# Tuning a minibinder against a PepSY domain protein

The target is a PepSY domain-containing protein from a Gemmataceae bacterium, or possibly one domain of it.

Target sequence: MASVTLEEMQQDDLVMSVARALALANEAAITQGTDPAASLVTITEETPPTGRAWRINYGPREYVNRRGGDLIVVVDERSGDVLRVLRGQ

Starting binder sequence: DEEEYLEIIIKFTLTLPDEDDEEEEANVEIRIIFIKEGGENVVIFEIDIKYEDGEEEEEDADYNVPIDVTDELDEDDYKKIIKEIFDAAVKILQ

Here is the predicted structure of the unmutated complex.
Amino acid sequence: MASVTLEEMQQDDLVMSVARALALANEAAITQGTDPAASLVTITEETPPTGRAWRINYGPREYVNRRGGDLIVVVDERSGDVLRVLRGQ
Amino acid sequence: DEEEYLEIIIKFTLTLPDEDDEEEEANVEIRIIFIKEGGENVVIFEIDIKYEDGEEEEEDADYNVPIDVTDELDEDDYKKIIKEIFDAAVKILQ
């Protein structure tokens, strides 16, 4: 089972891993031409076989009837490696 | 006079302590809004916890965060904000 535990939430390790993943993903987004400050940034947990990773999605902040342009950055929790950078439509 | 300039949503599944050898899971959603207000940075957060049995708990809070609104947020800034929010969530769960 690949979920966050209550013990993890009480320890600084989880906070540090999420904050690190977000900071690394923001750098990747800027490189890809996506401004995190102009985005709705959604962080979700992924559980690939290699271990927990954080999926950061950069989408439109305002409600609009259109899609596309979302950037997805996936960061491995343990290593900090950027596993994937994807651009949706 | 107010301007929203960053919105972050954090979602994950939380495993709670098991009293009867069955683990209980909850869905946690945290919404963080950064607002520039009168030359200050105000952080609003909302915590939503949905349990497997359909019960739901919510908490909202405002902080005046000592972060200069003209500076970009870095990893240390995120650590401070996320720590405050996770501490609040733990209090709800206890």

Every structure and outcome here is computed, so a mutant's standing reflects its predicted interface and not a measured affinity.

## Helix against helix

The first mutation is Y78E, in the binder's helix. The tyrosine rests against target A19 and L22 and forms a hydrogen bond with target N26.

The mutant comes out far behind in the prediction, so the starting design remains the parent, the best design so far and the base for further mutations. Glutamate only grazes target A19, L22, A23 and N26. This largely nonpolar patch probably suits a ring that can cover it while offering a hydroxyl to the asparagine. A shorter, charged side chain covers less and is costly to take out of water.

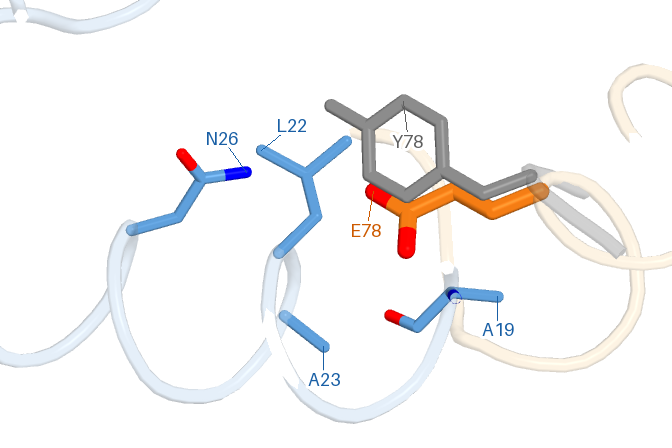
Y78E beside target A19, L22, A23 and N26, with the old side chain in gray, the new one in orange and target residues in blue. In every panel, a dashed line is a polar contact in that particular model; the text follows the consensus of the predictions, so the two can differ.

About a helical turn earlier, E75A shortens a binder glutamate that lies against target A19 and R20.

This mutant is predicted to bind more tightly and becomes the parent. The alanine itself makes only glancing contact. Farther along, the salt bridge to target D12 passes from binder K83 to K79, and binder E7 pairs with target R61. The old glutamate had no salt bridge to target R20, so removing it may relieve a poorly compensated charge and let the helix settle.

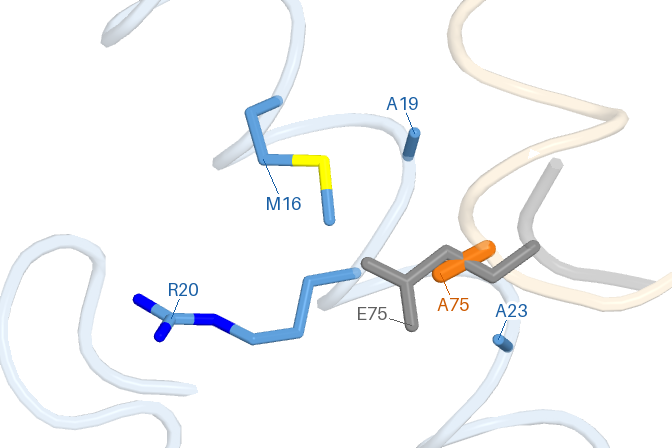
E75A opposite target M16, A19, R20 and A23.

K83R replaces a lysine in the binder's helix that, in this parent, just brushes target Q10 and V15.

The prediction is essentially unchanged, and the lysine stays. Arginine forms a salt bridge with target D12 and leans on target V15. Binder K79 already pairs with that aspartate, which may be why another positive partner adds little.

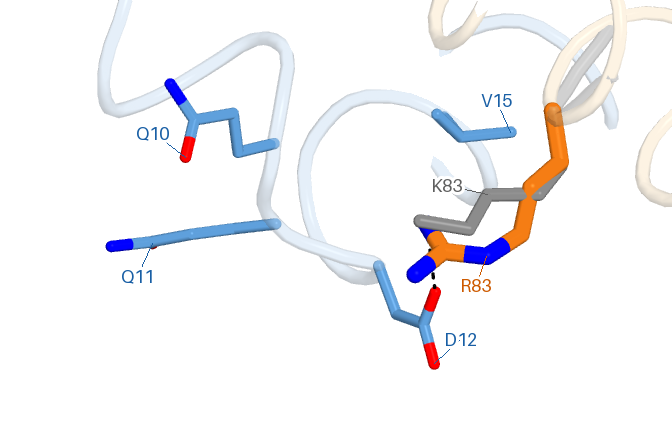
K83R near target Q10, Q11, D12 and V15.

## The first strand and the loops

In the loop before the binder's first strand, E4V removes a glutamate that forms a salt bridge with target R61.

The mutant comes out ahead in the prediction and is carried forward. Valine now sits against target R61, binder E7 loses its own salt bridge to that arginine, and binder A75 gains contact with target R20. Exposed salt bridges are often worth little because water competes for both charges, so a nonpolar contact may serve better here. Removing negative charge from a very acidic binder could also help.

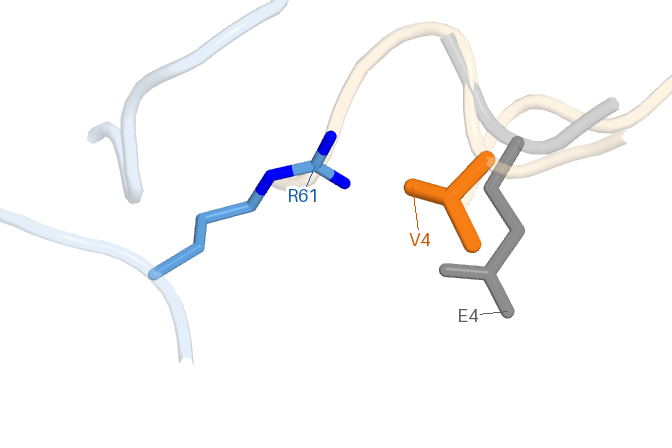
E4V next to target R61.

At the far end of that strand, T15V exchanges a hydroxyl for a methyl group. The binder's threonine touches target T5, and its backbone hydrogen-bonds to the backbone of target V4 and L6.

Predicted binding weakens, and the parent is kept. The backbone bonds survive, but the contact with target T5 goes, as do those of binder V4 with target R61 and binder A75 with target R20. The hydroxyl may help seat the strand in this particular parent.

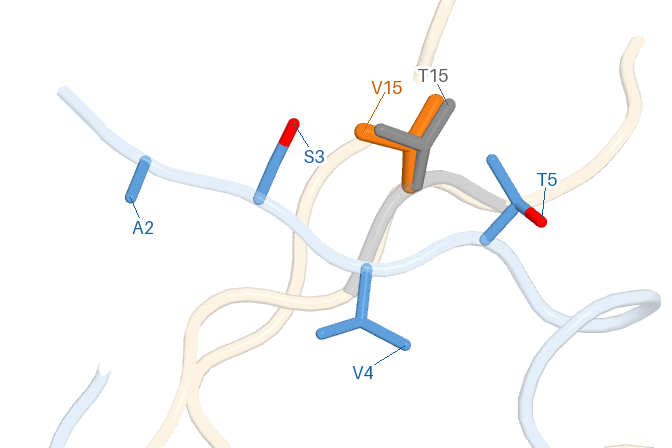
T15V alongside target A2, S3, V4 and T5.

D1S and I67S together put serines at two binder loop positions, neither in lasting contact with the target.

The pair falls behind in the prediction and is dropped. Neither serine engages the target, and although binder E7 gains contact with target R61, the contacts do not explain the loss. Neither mutation can be blamed individually.

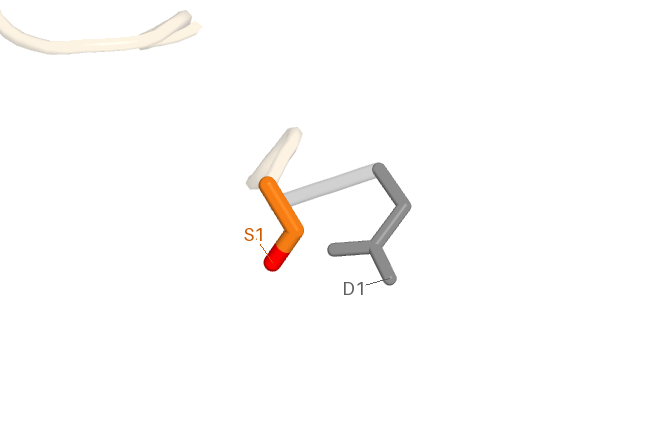
D1S, with the old binder overlaid on the new pose and no target residue near enough to draw.

## Along the helix and strand

The next mutant combines L6Q in the binder's strand with K79Y in its helix. The leucine touches target P36, while the lysine lies against target D12 and M16 and forms a salt bridge with the aspartate.

Tighter binding is predicted, and both mutations enter the parent. The glutamine has no stable target contact. The tyrosine hydrogen-bonds to target D12 and spreads across target D12, V15 and M16. Keeping a polar partner for the aspartate while covering more nonpolar surface is a plausible source of the gain, but its effect cannot be separated from that of L6Q.

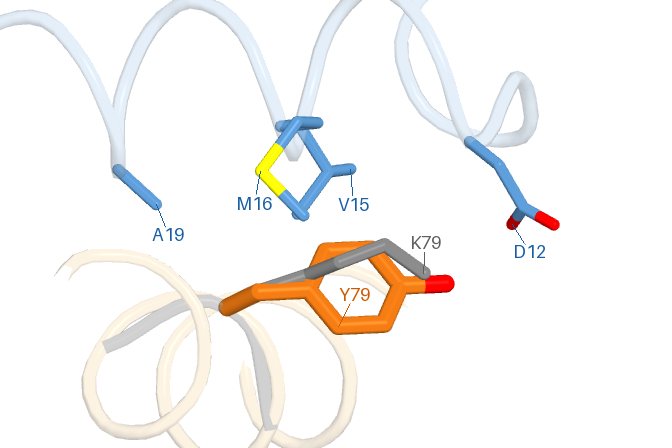
K79Y facing target D12, V15, M16 and A19.

Near the end of the binder's helix, L93A trims a leucine that rests on target L6.

Mutant and parent come out level in the prediction, so the leucine remains. Alanine hardly reaches target L6, but binder L14 picks up that contact while letting go of target V4. This rearrangement may make up for the missing bulk.

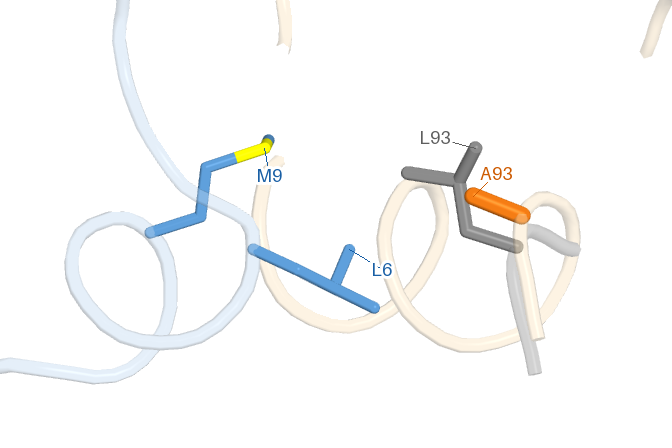
L93A near target L6 and M9.

Y5L changes a tyrosine early in the binder's strand that only skims target A37.

The mutant is predicted to bind more weakly and is set aside. Leucine skims the same residue, so the contacts offer no explanation. The ring might instead help support the binder's own structure.

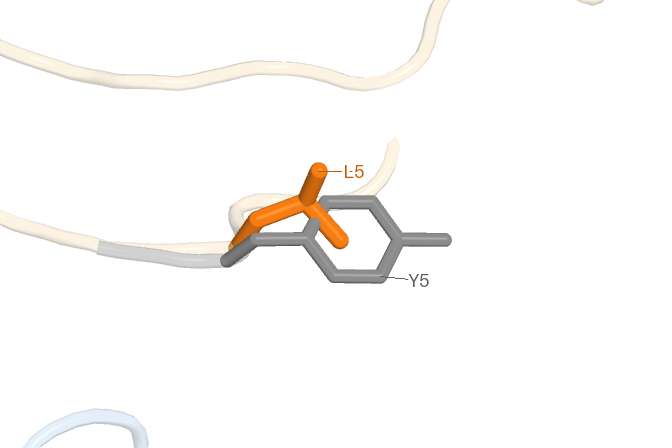
Y5L, with no target residue close enough to show.

T15V now returns alongside I82L. In the current parent, binder T15 hydrogen-bonds to target S3 and pairs with the backbone of target V4, while binder I82, in the helix, sits on target V15 and A19.

The prediction hardly moves, and neither mutation is kept. The new valine retains the backbone pairing but loses the bond to target S3, and the leucine contacts target V18 and A19. From this mutant alone, the changes could be individually neutral or could cancel.

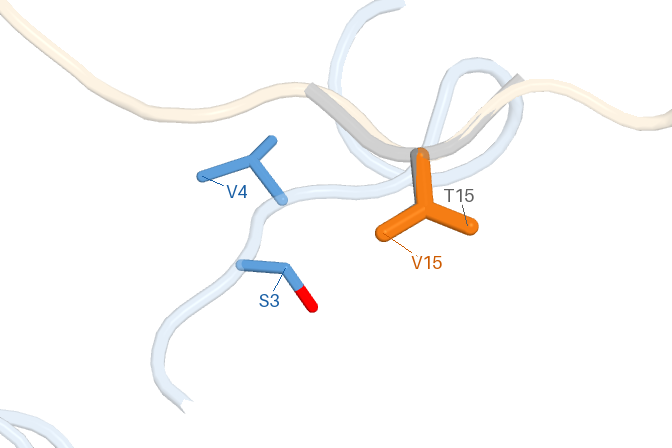
T15V from the double mutant, beside target S3 and V4.

I82L by itself alters the branching of the binder side chain that meets target V15 and A19.

Predicted binding is about the same, and isoleucine stays. Leucine again trades target V15 for V18, while binder K83 loses its hold on target V15 and the backbone of target Q10. This nonpolar patch seems to accept either shape.

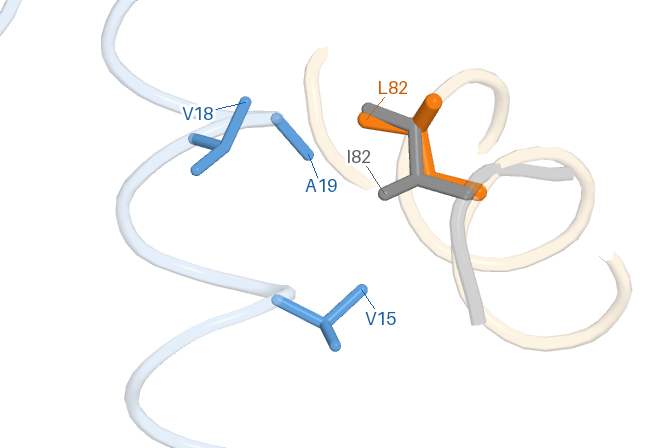
I82L opposite target V15, V18 and A19.

K83R is tried again, now with tyrosine at binder position 79. Here the lysine forms a salt bridge with target D12, touches target V15 and hydrogen-bonds to the backbone of target Q10.

The result is a predicted tie, leaving the parent in place. Arginine preserves those interactions and adds a hydrogen bond to the backbone of target M9. Lysine apparently supplies what this site needs, and extra contacts need not make a better interface.

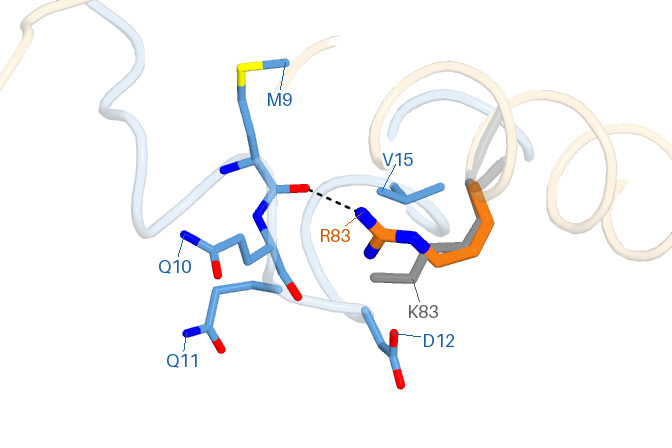
K83R among target M9, Q10, Q11, D12 and V15.

T15V alone, on this parent, replaces the binder threonine that bonds to target S3 and the backbone of target V4.

This time the mutant keeps pace with its parent in the prediction, though it is not adopted. The bond to target S3 disappears and the backbone pairing holds. Unlike the earlier parent, this one has no steady contact between the threonine and target T5 to lose, which may explain why the same mutation fares differently.

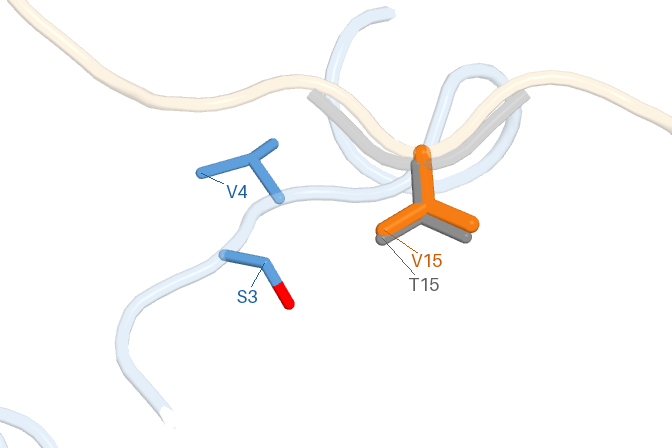
T15V as a single mutation, beside target S3 and V4.

E7K reverses a charge on the binder's strand and comes paired with K83R. The glutamate touches target L40 and R61 and pairs with the backbone of target V41, while the helix lysine engages target Q10, D12 and V15.

No clear change in binding is predicted, and the parent stands. Binder K7 loses contact with target R61, as like charges might, but keeps target L40 and V41. Binder R83 again reaches the backbone of target M9. Position 7 may matter mainly for its backbone.

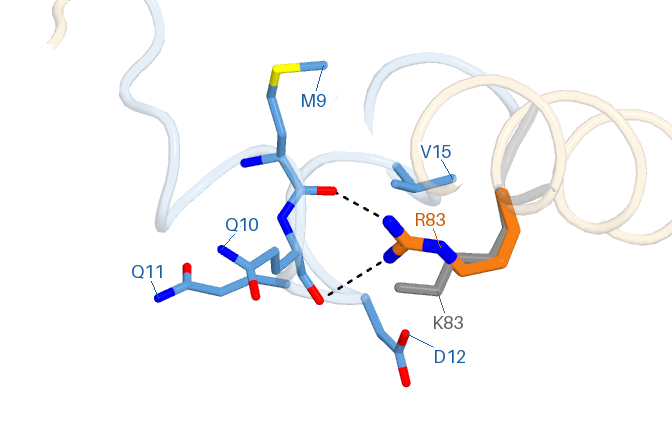
K83R from the double mutant, with target M9, Q10, Q11, D12 and V15.

## The rim and the strand's side chains

E72N and I92L alter a binder loop glutamate that grazes target I30 and a helix isoleucine with no lasting target contact.

The pair comes out even in the prediction and is not retained. Asparagine is just as marginal against target I30, and the leucine makes no steady contact either. Both positions probably lie too far out for such modest changes to register.

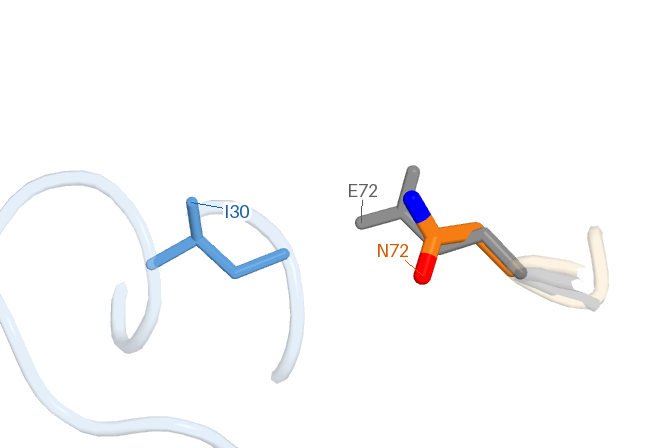
E72N near target I30.

L14V shortens a binder strand residue that nestles against target V4, T5 and M9.

Predicted binding holds steady, and the parent keeps its leucine. Valine contacts target L6 and M9, and binder L93 also reaches that methionine. This hydrophobic cluster appears able to repack around a smaller side chain.

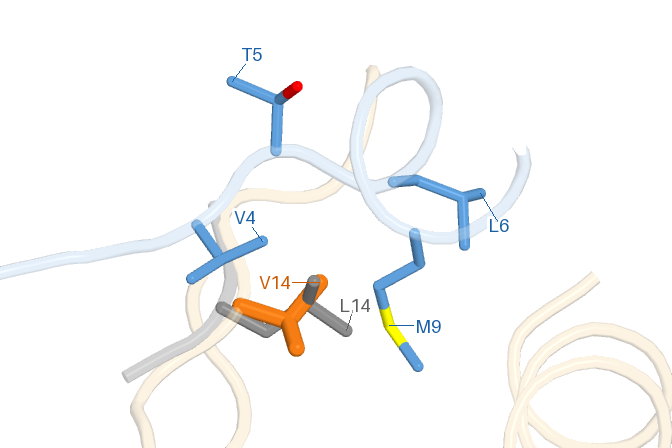
L14V with target V4, T5, L6 and M9.

Just before the binder's helix, D74E lengthens a loop aspartate that scarcely meets target A23.

The prediction does not separate mutant from parent, so aspartate remains. Glutamate makes the same faint contact, suggesting that the extra reach finds no useful partner.

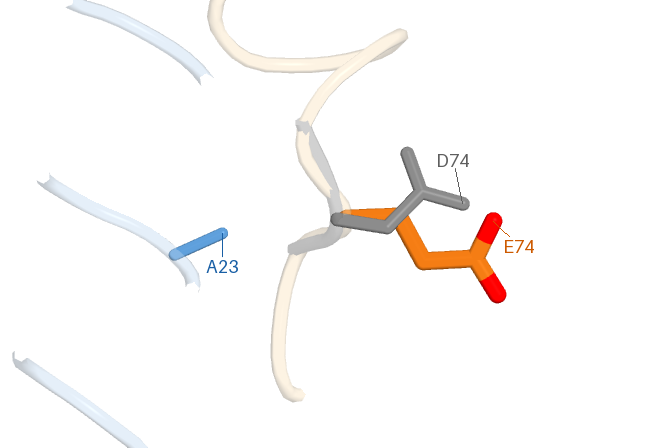
D74E near target A23.

E7A removes most of the binder side chain that lies against target L40 and R61, at a position whose backbone pairs with target V41.

The mutant is predicted to bind about as well as the parent, which is kept. Alanine loses target L40 but still touches target R61 and retains the backbone bond. Together with E7K, this suggests that strand pairing matters more here than charge or length.

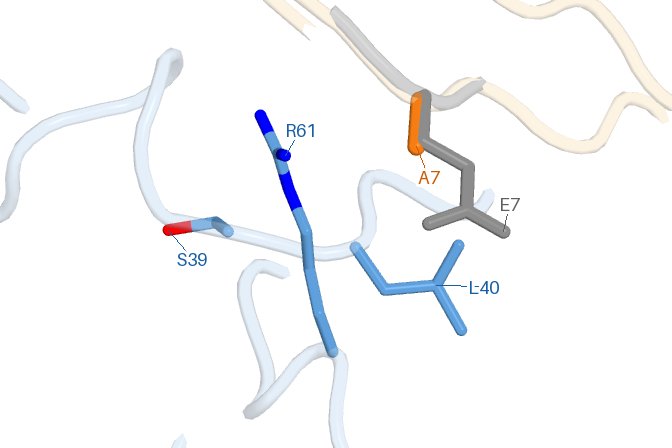
E7A beside target S39, L40 and R61.

## The helix's aromatic pair

Y78N and Y79S replace neighboring binder tyrosines with small polar residues. Y78 covers target A19, L22 and A23 and bonds to target N26. Y79 covers target D12, V15 and M16 and bonds to the aspartate.

Much weaker binding is predicted, and both tyrosines stay. Asparagine still touches target A19 and L22 and bonds to the backbone of the former, but it loses target A23 and N26. Serine retains only target M16. Lost coverage of the target helix is the likely cost, in line with Y78E, although this mutant cannot divide that cost between the two positions.

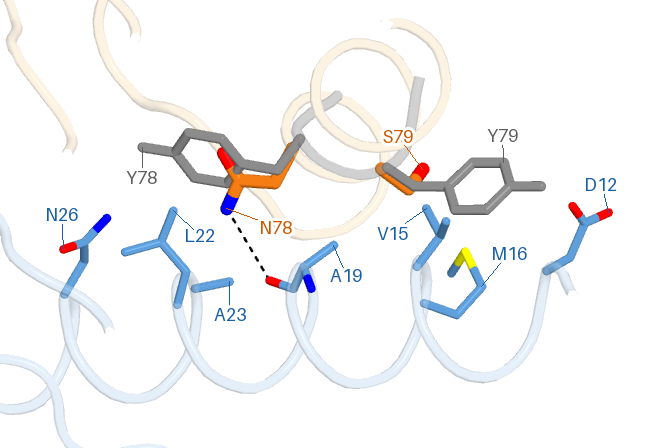
Y78N and Y79S opposite target D12, V15, M16, A19, L22, A23 and N26.

## The whole interface

The best design carries E4V, L6Q, E75A and K79Y. It comes out far ahead of the starting binder in the prediction, and its interface is modelled with confidence.

Final binder sequence: DEEVYQEIIIKFTLTLPDEDDEEEEANVEIRIIFIKEGGENVVIFEIDIKYEDGEEEEEDADYNVPIDVTDELDADDYYKIIKEIFDAAVKILQ

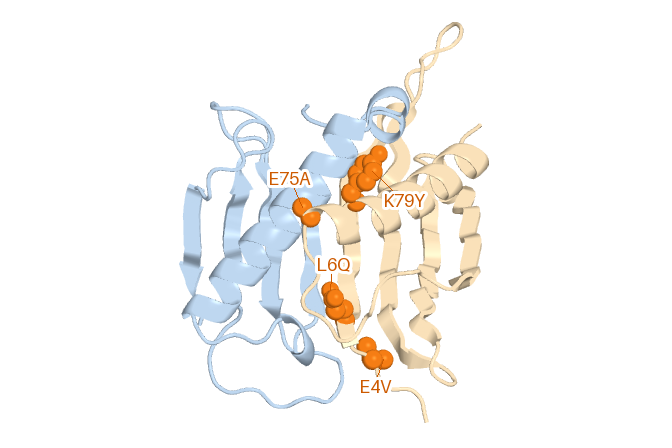
The final complex, with the target in pale blue, the binder in pale orange and side chains that differ from the start as orange spheres.

The predictions favor a binder that holds this target with both a strand and a helix. Binder E7, I9 and K11 pair with the target backbone at V41 and I43, while binder T13 and T15 pair with target V4. Binder I8 and I10 cover target I43, and binder F12, L14, F86 and V90 gather around target M9. Most of these positions were never mutated, so their roles are inferred from the model.

On the binder's helix, the clearest preference is for tyrosine at 78, covering target A19, L22 and A23 while bonding to target N26. Tyrosine at 79, introduced together with L6Q, offers a similar mix of ring and hydroxyl near target D12. Alanine is favored over glutamate at binder position 75, and valine over glutamate at position 4, even though each lies beside a target arginine. Isoleucine and leucine both serve at 82, as do lysine and arginine at 83, while positions 7, 14 and 93 tolerate smaller side chains.

The predictions argue against glutamate at binder position 78 and against shrinking both tyrosines to small polar residues. They also favor keeping binder T15, where valine is at best neutral, and avoiding Y5L and the D1S and I67S pair, which fall behind despite having little or no contact with the target.